Mutating a minibinder against a helix-turn-helix regulator

The target is a helix-turn-helix transcriptional regulator from Pseudomonadota, possibly a single domain of it: MPIPVTPPRNHIRLALRTIRKACGLSQEAFALISSRTYVSTLERGLKSPTLNKIDELAEVMQIHPLTLLVLAYAEPGHLDECQKLMNQVTSELSRLTITD

The starting design is a 93-residue minibinder: SELERLERRLRRYLRRRGYSEEDIRSVVEAVRLLIEGGSSEETRRALRRLKRILGREEDAIVILAIAARYMPSEEDREEARRQLREILRRRNQ

Predicted complex (target, then binder):
């Protein structure tokens, strides 16, 4: 019997692929800001990106970096799950009193 | 330097895309001018050169992303972002 696999905390590989394809971009579009190989590696789940890398990817795709991250942490293909996640974030920020 | 590394990557990219060495030199010079900055006229001339040489929209996207991130003028970066968003909007199907 295989050991139960812990569900991934995020789906960055699928989120990146989904948004990249929605923009009509090949992995070559990221060649200069990041690298084609790095994007391929991310989409295979072989690396976790830094925030600087998230910013670079978002610049090419012309989205807010949080758009990529929200899709990465929500159930893929379900906009209602993205909305639930956004509501959770708003609630937590209100509770934590980030601004003073 | 960081610019020299970017230029080497740019040359490698353009060779993979099949551009001639003459066109590669012209594109690299234009990109260097965009990143280092110059007068408004020099900037416009560099952009016209890039438009004339880069025949594929994906190559234009790659260069616009560089412009959006690295040009010294915020106004120029935002214009590059505007152009990039327009291209991506048309491609979103």

The site combines hydrophobic target residues (L25, A29, A31, L32, I33, V60, M61) with acidic E28, E56 and E59 and the loop residues G24, S26 and Q62. The binder meets it with helices 1, 4 and 5. Every structure and binding outcome here is computed, and none is measured. Each variant is built on the running best, initially the starting design, and mutations always refer to the binder.

The first variant is R69W+L84A. R69, in helix 4, rests against target I33 and E56, and L84, in helix 5, touches target Q62. With both mutations in place, predicted binding is weaker than for the running best. W69 lies along target D55, E56 and E59, and A84 still reaches Q62. Losing a positive charge beside these acids may hurt, though the mutations are not tested separately.

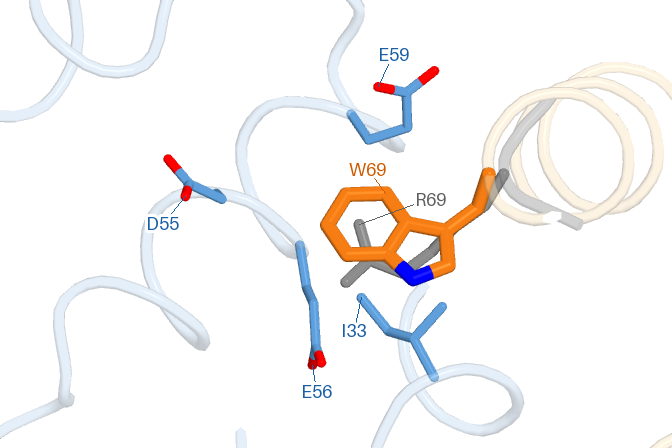
R69W with target I33, D55, E56 and E59, showing the old side chain in gray, the new one in orange and target residues in blue. Only one of the repeated predictions is pictured each time, with dashes for its possible hydrogen bonds; the text follows the consensus of the predictions, so the two can differ.

R81Y replaces a helix 5 arginine that forms a salt bridge with target E59 and leans on Q62. Engineered into the running best, it is predicted to loosen binding greatly. The binder can no longer be placed reliably, plausibly because tyrosine has no positive charge to offer E59.

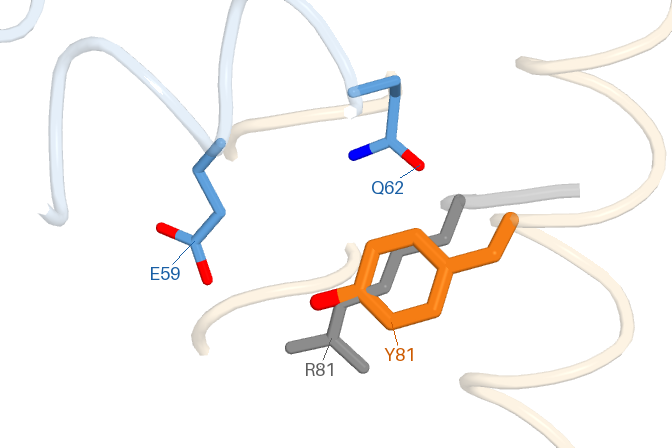
R81Y with target E59 and Q62.

R16S shortens a helix 1 residue that forms a salt bridge with target E28. The prediction classes it as affinity-reducing. Serine makes no lasting contact with the target, so the lost charge pair is the likely cost.

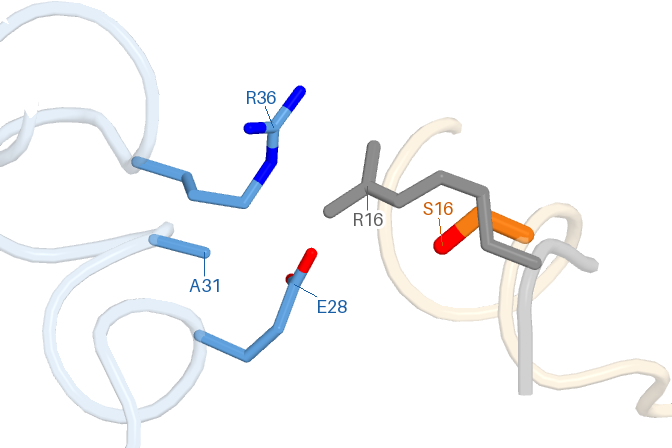
R16S with target E28, A31 and R36.

In Y13L+L88W, the helix 1 tyrosine starts against target A31 and the helix 5 leucine among target L25, M61 and Q62. Compared with the running best, its computed binding is worse. The modelled arrangement is too uncertain to read. Tryptophan may crowd the leucine's niche, or position 13 may miss its ring.

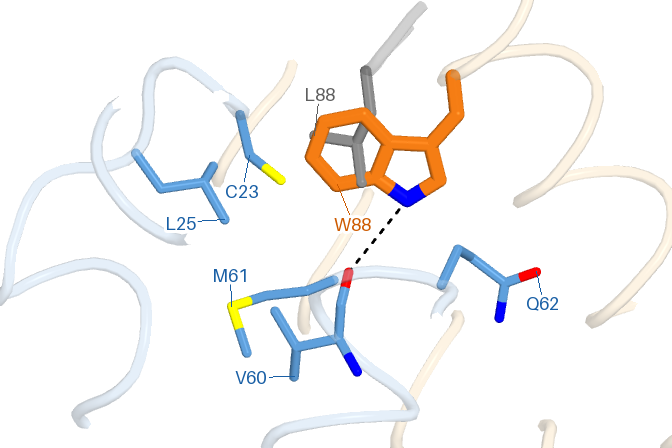
L88W with target C23, L25, V60, M61 and Q62.

R81E reverses the charge that pairs with target E59, beside Q62. With it in place, predicted binding is much weaker, and no dependable complex emerges. Glutamate would be expected to repel E59, and together with R81Y this suggests that the salt bridge matters.

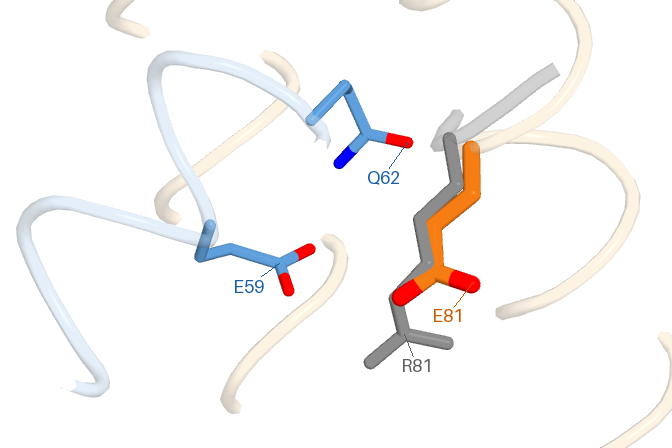
R81E with target E59 and Q62.

R16F+A65E changes the partner of target E28 and a helix 4 alanine nestled against target I33 and V60. The pair is predicted to loosen binding sharply. The binder's position becomes uncertain. Phenylalanine cannot keep the salt bridge, and glutamate probably forces a charge into a snug hydrophobic spot.

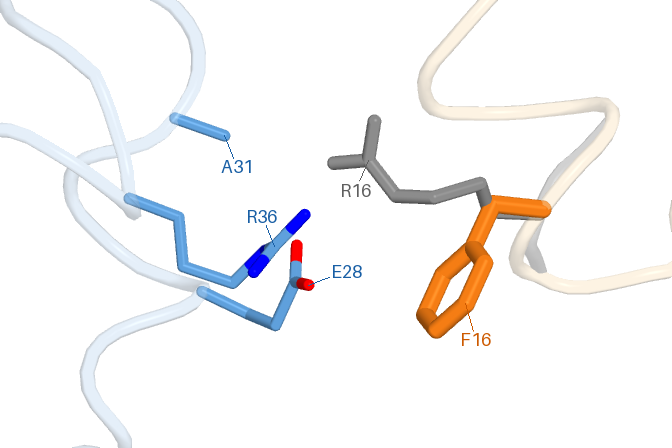
R16F, laid onto the earlier design's pose, with target E28, A31 and R36.

Y13V swaps the ring that touches target A31 for a short, branched side chain. It is classed as affinity-reducing in the prediction. Valine touches target L32 instead, while binder R9 loses its hydrogen bond to the L32 backbone and helix 4 loses contact with target A29 and I33. The tyrosine's reach may help seat both helices.

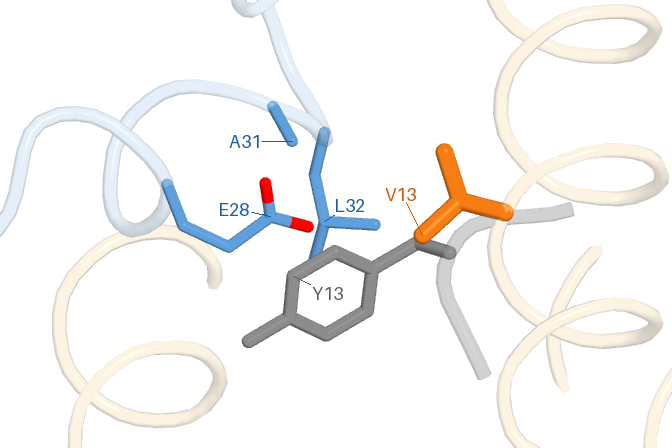
Y13V with target E28, A31 and L32.

R9L+R81E combines the charge reversal opposite target E59 with a change to R9, which lies against target L32 and hydrogen bonds to its backbone. Its computed binding is far worse than that of the running best. No reliable placement results. R81E does this alone, so little can be learned about R9L.

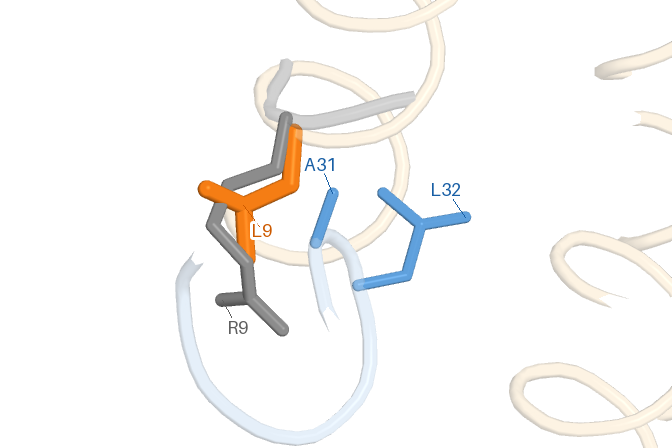
R9L, laid onto the earlier design's pose, with target A31 and L32.

L88Q puts a polar side chain where leucine meets target L25, M61 and Q62. With glutamine in place, binding is expected to be much weaker. The model finds no convincing way to dock the binder. Glutamine is close to leucine in size, so the likely problem is an amide in a greasy niche.

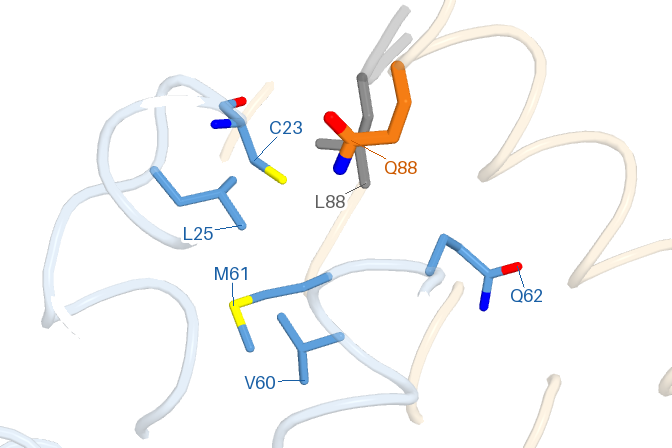
L88Q with target C23, L25, V60, M61 and Q62.

R9M+L84H alters the arginine bonded to the backbone of target L32 and the leucine beside target Q62. Built into the running best, these mutations greatly loosen modelled binding. The resulting complex is too doubtful to interpret. Methionine cannot donate a side-chain hydrogen bond as arginine does, but histidine could also be responsible.

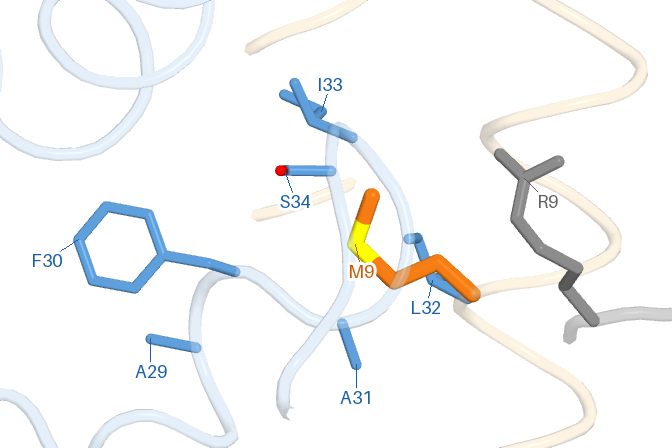
R9M, laid onto the earlier design's pose, with target A29, F30, A31, L32, I33 and S34.

Y13D+I66V changes the tyrosine on target A31 and a helix 4 isoleucine on target L32. The predicted classification is strongly affinity-reducing. There is no trustworthy arrangement to inspect. Both side chains shrink and one becomes charged, which probably suits this hydrophobic surface poorly.

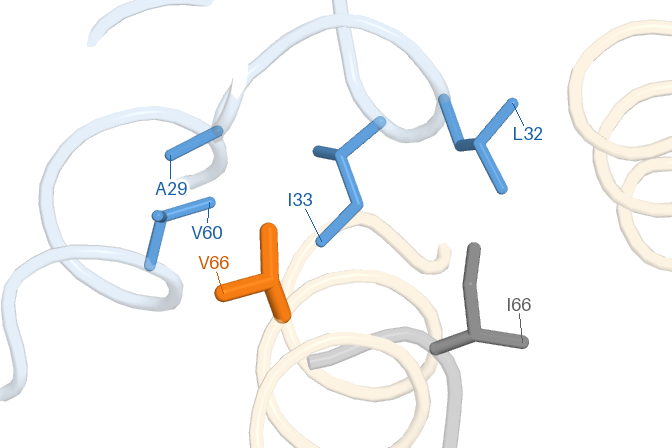
I66V, laid onto the earlier design's pose, with target A29, L32, I33 and V60.

In A30V+R91H, the helix 2 alanine has no regular target contact, and the helix 5 arginine hydrogen bonds to the backbone of target G24. Its computed binding is better, and it becomes the running best. H91 keeps that bond and settles against G24, while binder N92 now bonds to the target A22 backbone and touches C23. The compact histidine may let the helix end sit closer, although V30, still away from the target, could contribute indirectly.

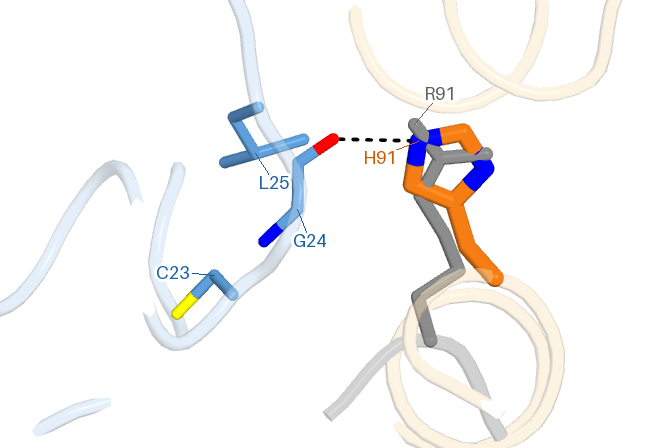
R91H with target C23, G24 and L25.

V62S replaces a helix 4 valine that sits against target A29 and L32. With serine in place, predicted binding is stronger, and the mutation is carried forward. S62 gives up those nonpolar contacts and hydrogen bonds to the A29 backbone. A small polar group can apparently pay its way beside a hydrophobic patch when it finds a backbone partner.

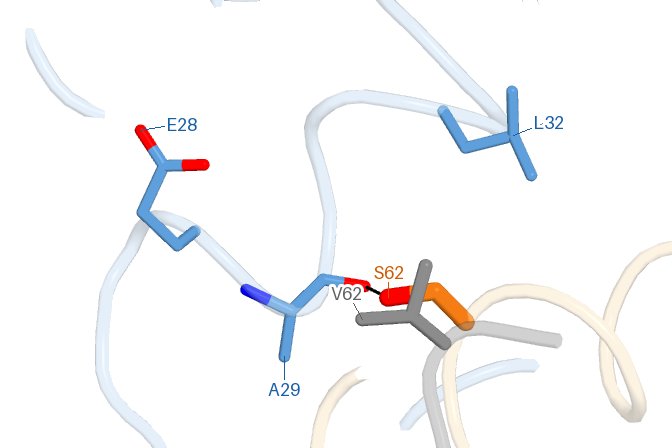
V62S with target E28, A29 and L32.

E58K+R69H changes both ends of the helix 4 contact surface. E58 hydrogen bonds to the side chain and backbone of target S26, while R69 now bonds to target N52 and lies against I33, E56 and E59. The combination is predicted to loosen binding severely. The docking becomes unreliable. Lysine cannot accept hydrogen bonds as glutamate does, and histidine is shorter than arginine and mostly neutral, so either could explain it.

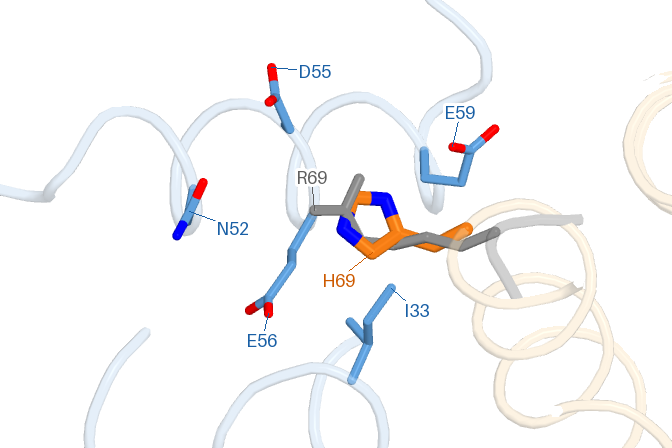
R69H with target I33, N52, D55, E56 and E59.

I61M+R81Y changes a helix 4 isoleucine that only grazes target L25 and V60, along with the partner of target E59. The prediction puts it down as strongly affinity-reducing. The binder has no clear position, as with R81Y alone, so the effect of methionine stays unknown.

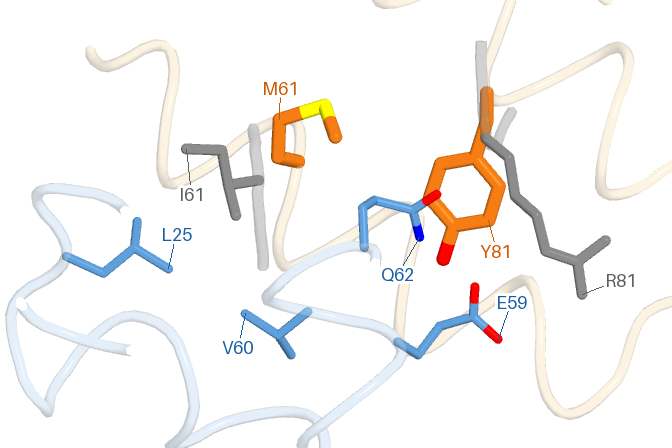
R81Y and I61M, laid onto the earlier design's pose, with target L25, E59, V60 and Q62.

D59A+I87A trims residues in helices 4 and 5, neither of which touches the target consistently. Against the running best, its computed binding is far worse. A59 brushes target L32 and A87 stays clear, while binder R9 loses a bond to the target S34 backbone and R81 slips off Q62. These shifts do not readily explain so large a drop; the original residues may support the binder's own fold.

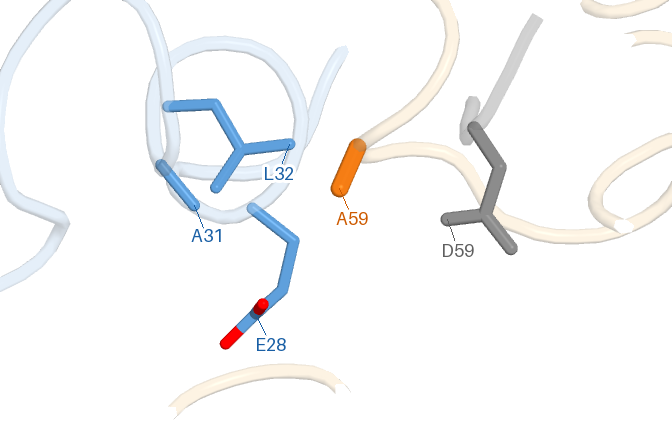
D59A with target E28, A31 and L32.

Y13F+S62I removes the hydroxyl from the ring now touching target A31 and L32, and replaces the serine bonded to target A29. With both in place, predicted binding is much weaker. F13 touches target E28, A31 and L32, and I62 meets A29 and L32, but the backbone bond is gone and binder L10 leaves L32. Given the V62S result, losing serine is a likely cause, though Y13F may share the blame.

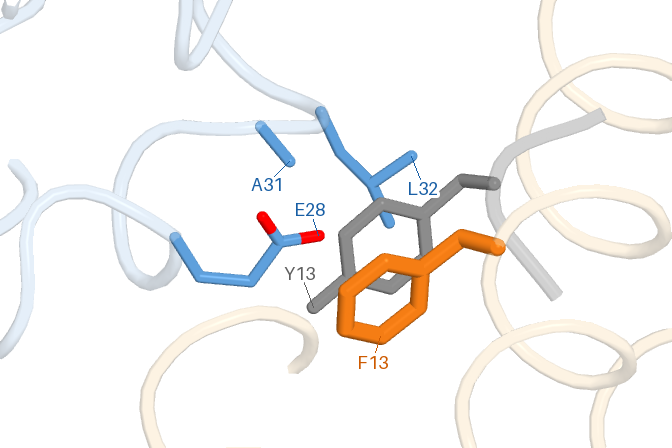
Y13F with target E28, A31 and L32.

I63V+I66F changes two helix 4 isoleucines: I63 skims target L32, and I66 contacts target L32 and I33. Engineered into the running best, the pair is predicted to tighten binding, and it is kept. Both V63 and F66 lie against L32, and binder R17 reaches target E28. A smaller side chain beside a larger ring may fit around L32 more closely, but neither can be credited alone.

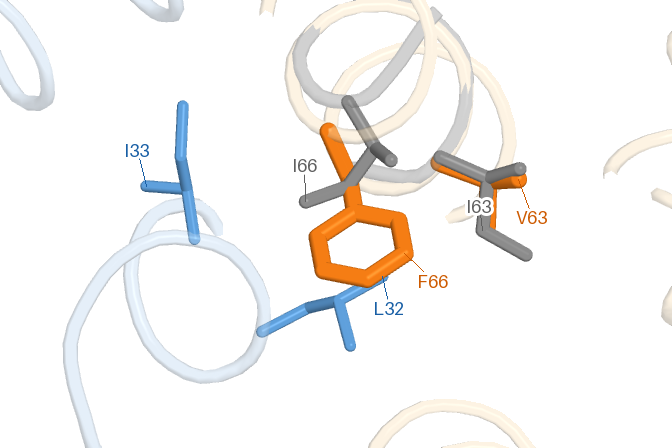
I66F and I63V with target L32 and I33.

The best design overall carries A30V+V62S+I63V+I66F+R91H. It is predicted to bind far better than the start, with a confidently modelled interface: SELERLERRLRRYLRRRGYSEEDIRSVVEVVRLLIEGGSSEETRRALRRLKRILGREEDAISVLAFAARYMPSEEDREEARRQLREILRRHNQ

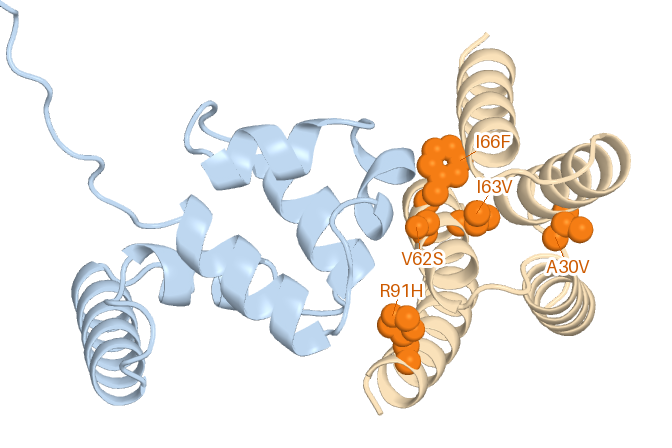
The whole final complex, with the target in pale blue, the binder in pale orange and side chains that differ from the start as orange spheres.

For this target, the predictions favor hydrophobic cover around its L32 and A31, supplied by binder L10, Y13, V63 and F66, and a leucine at binder position 88 against target L25 and M61. They favor arginines at binder positions 81 and 16 to pair with target E59 and E28, with 81 the more sensitive. They also favor hydrogen bonds to the target backbone, most clearly from a serine at binder position 62 to A29. Binder R9, E58 and H91 bond to the backbone too, and R69 reaches target N52, but the evidence for these comes only from combined mutations.

The predictions argue against giving up either salt bridge, shrinking binder Y13, making position 88 polar or returning position 62 to a branched hydrophobic residue. Less certainly, they disfavor an acid at binder position 65, tryptophan at 88, and trimming D59 and I87 together simply because they make no steady contact with the target.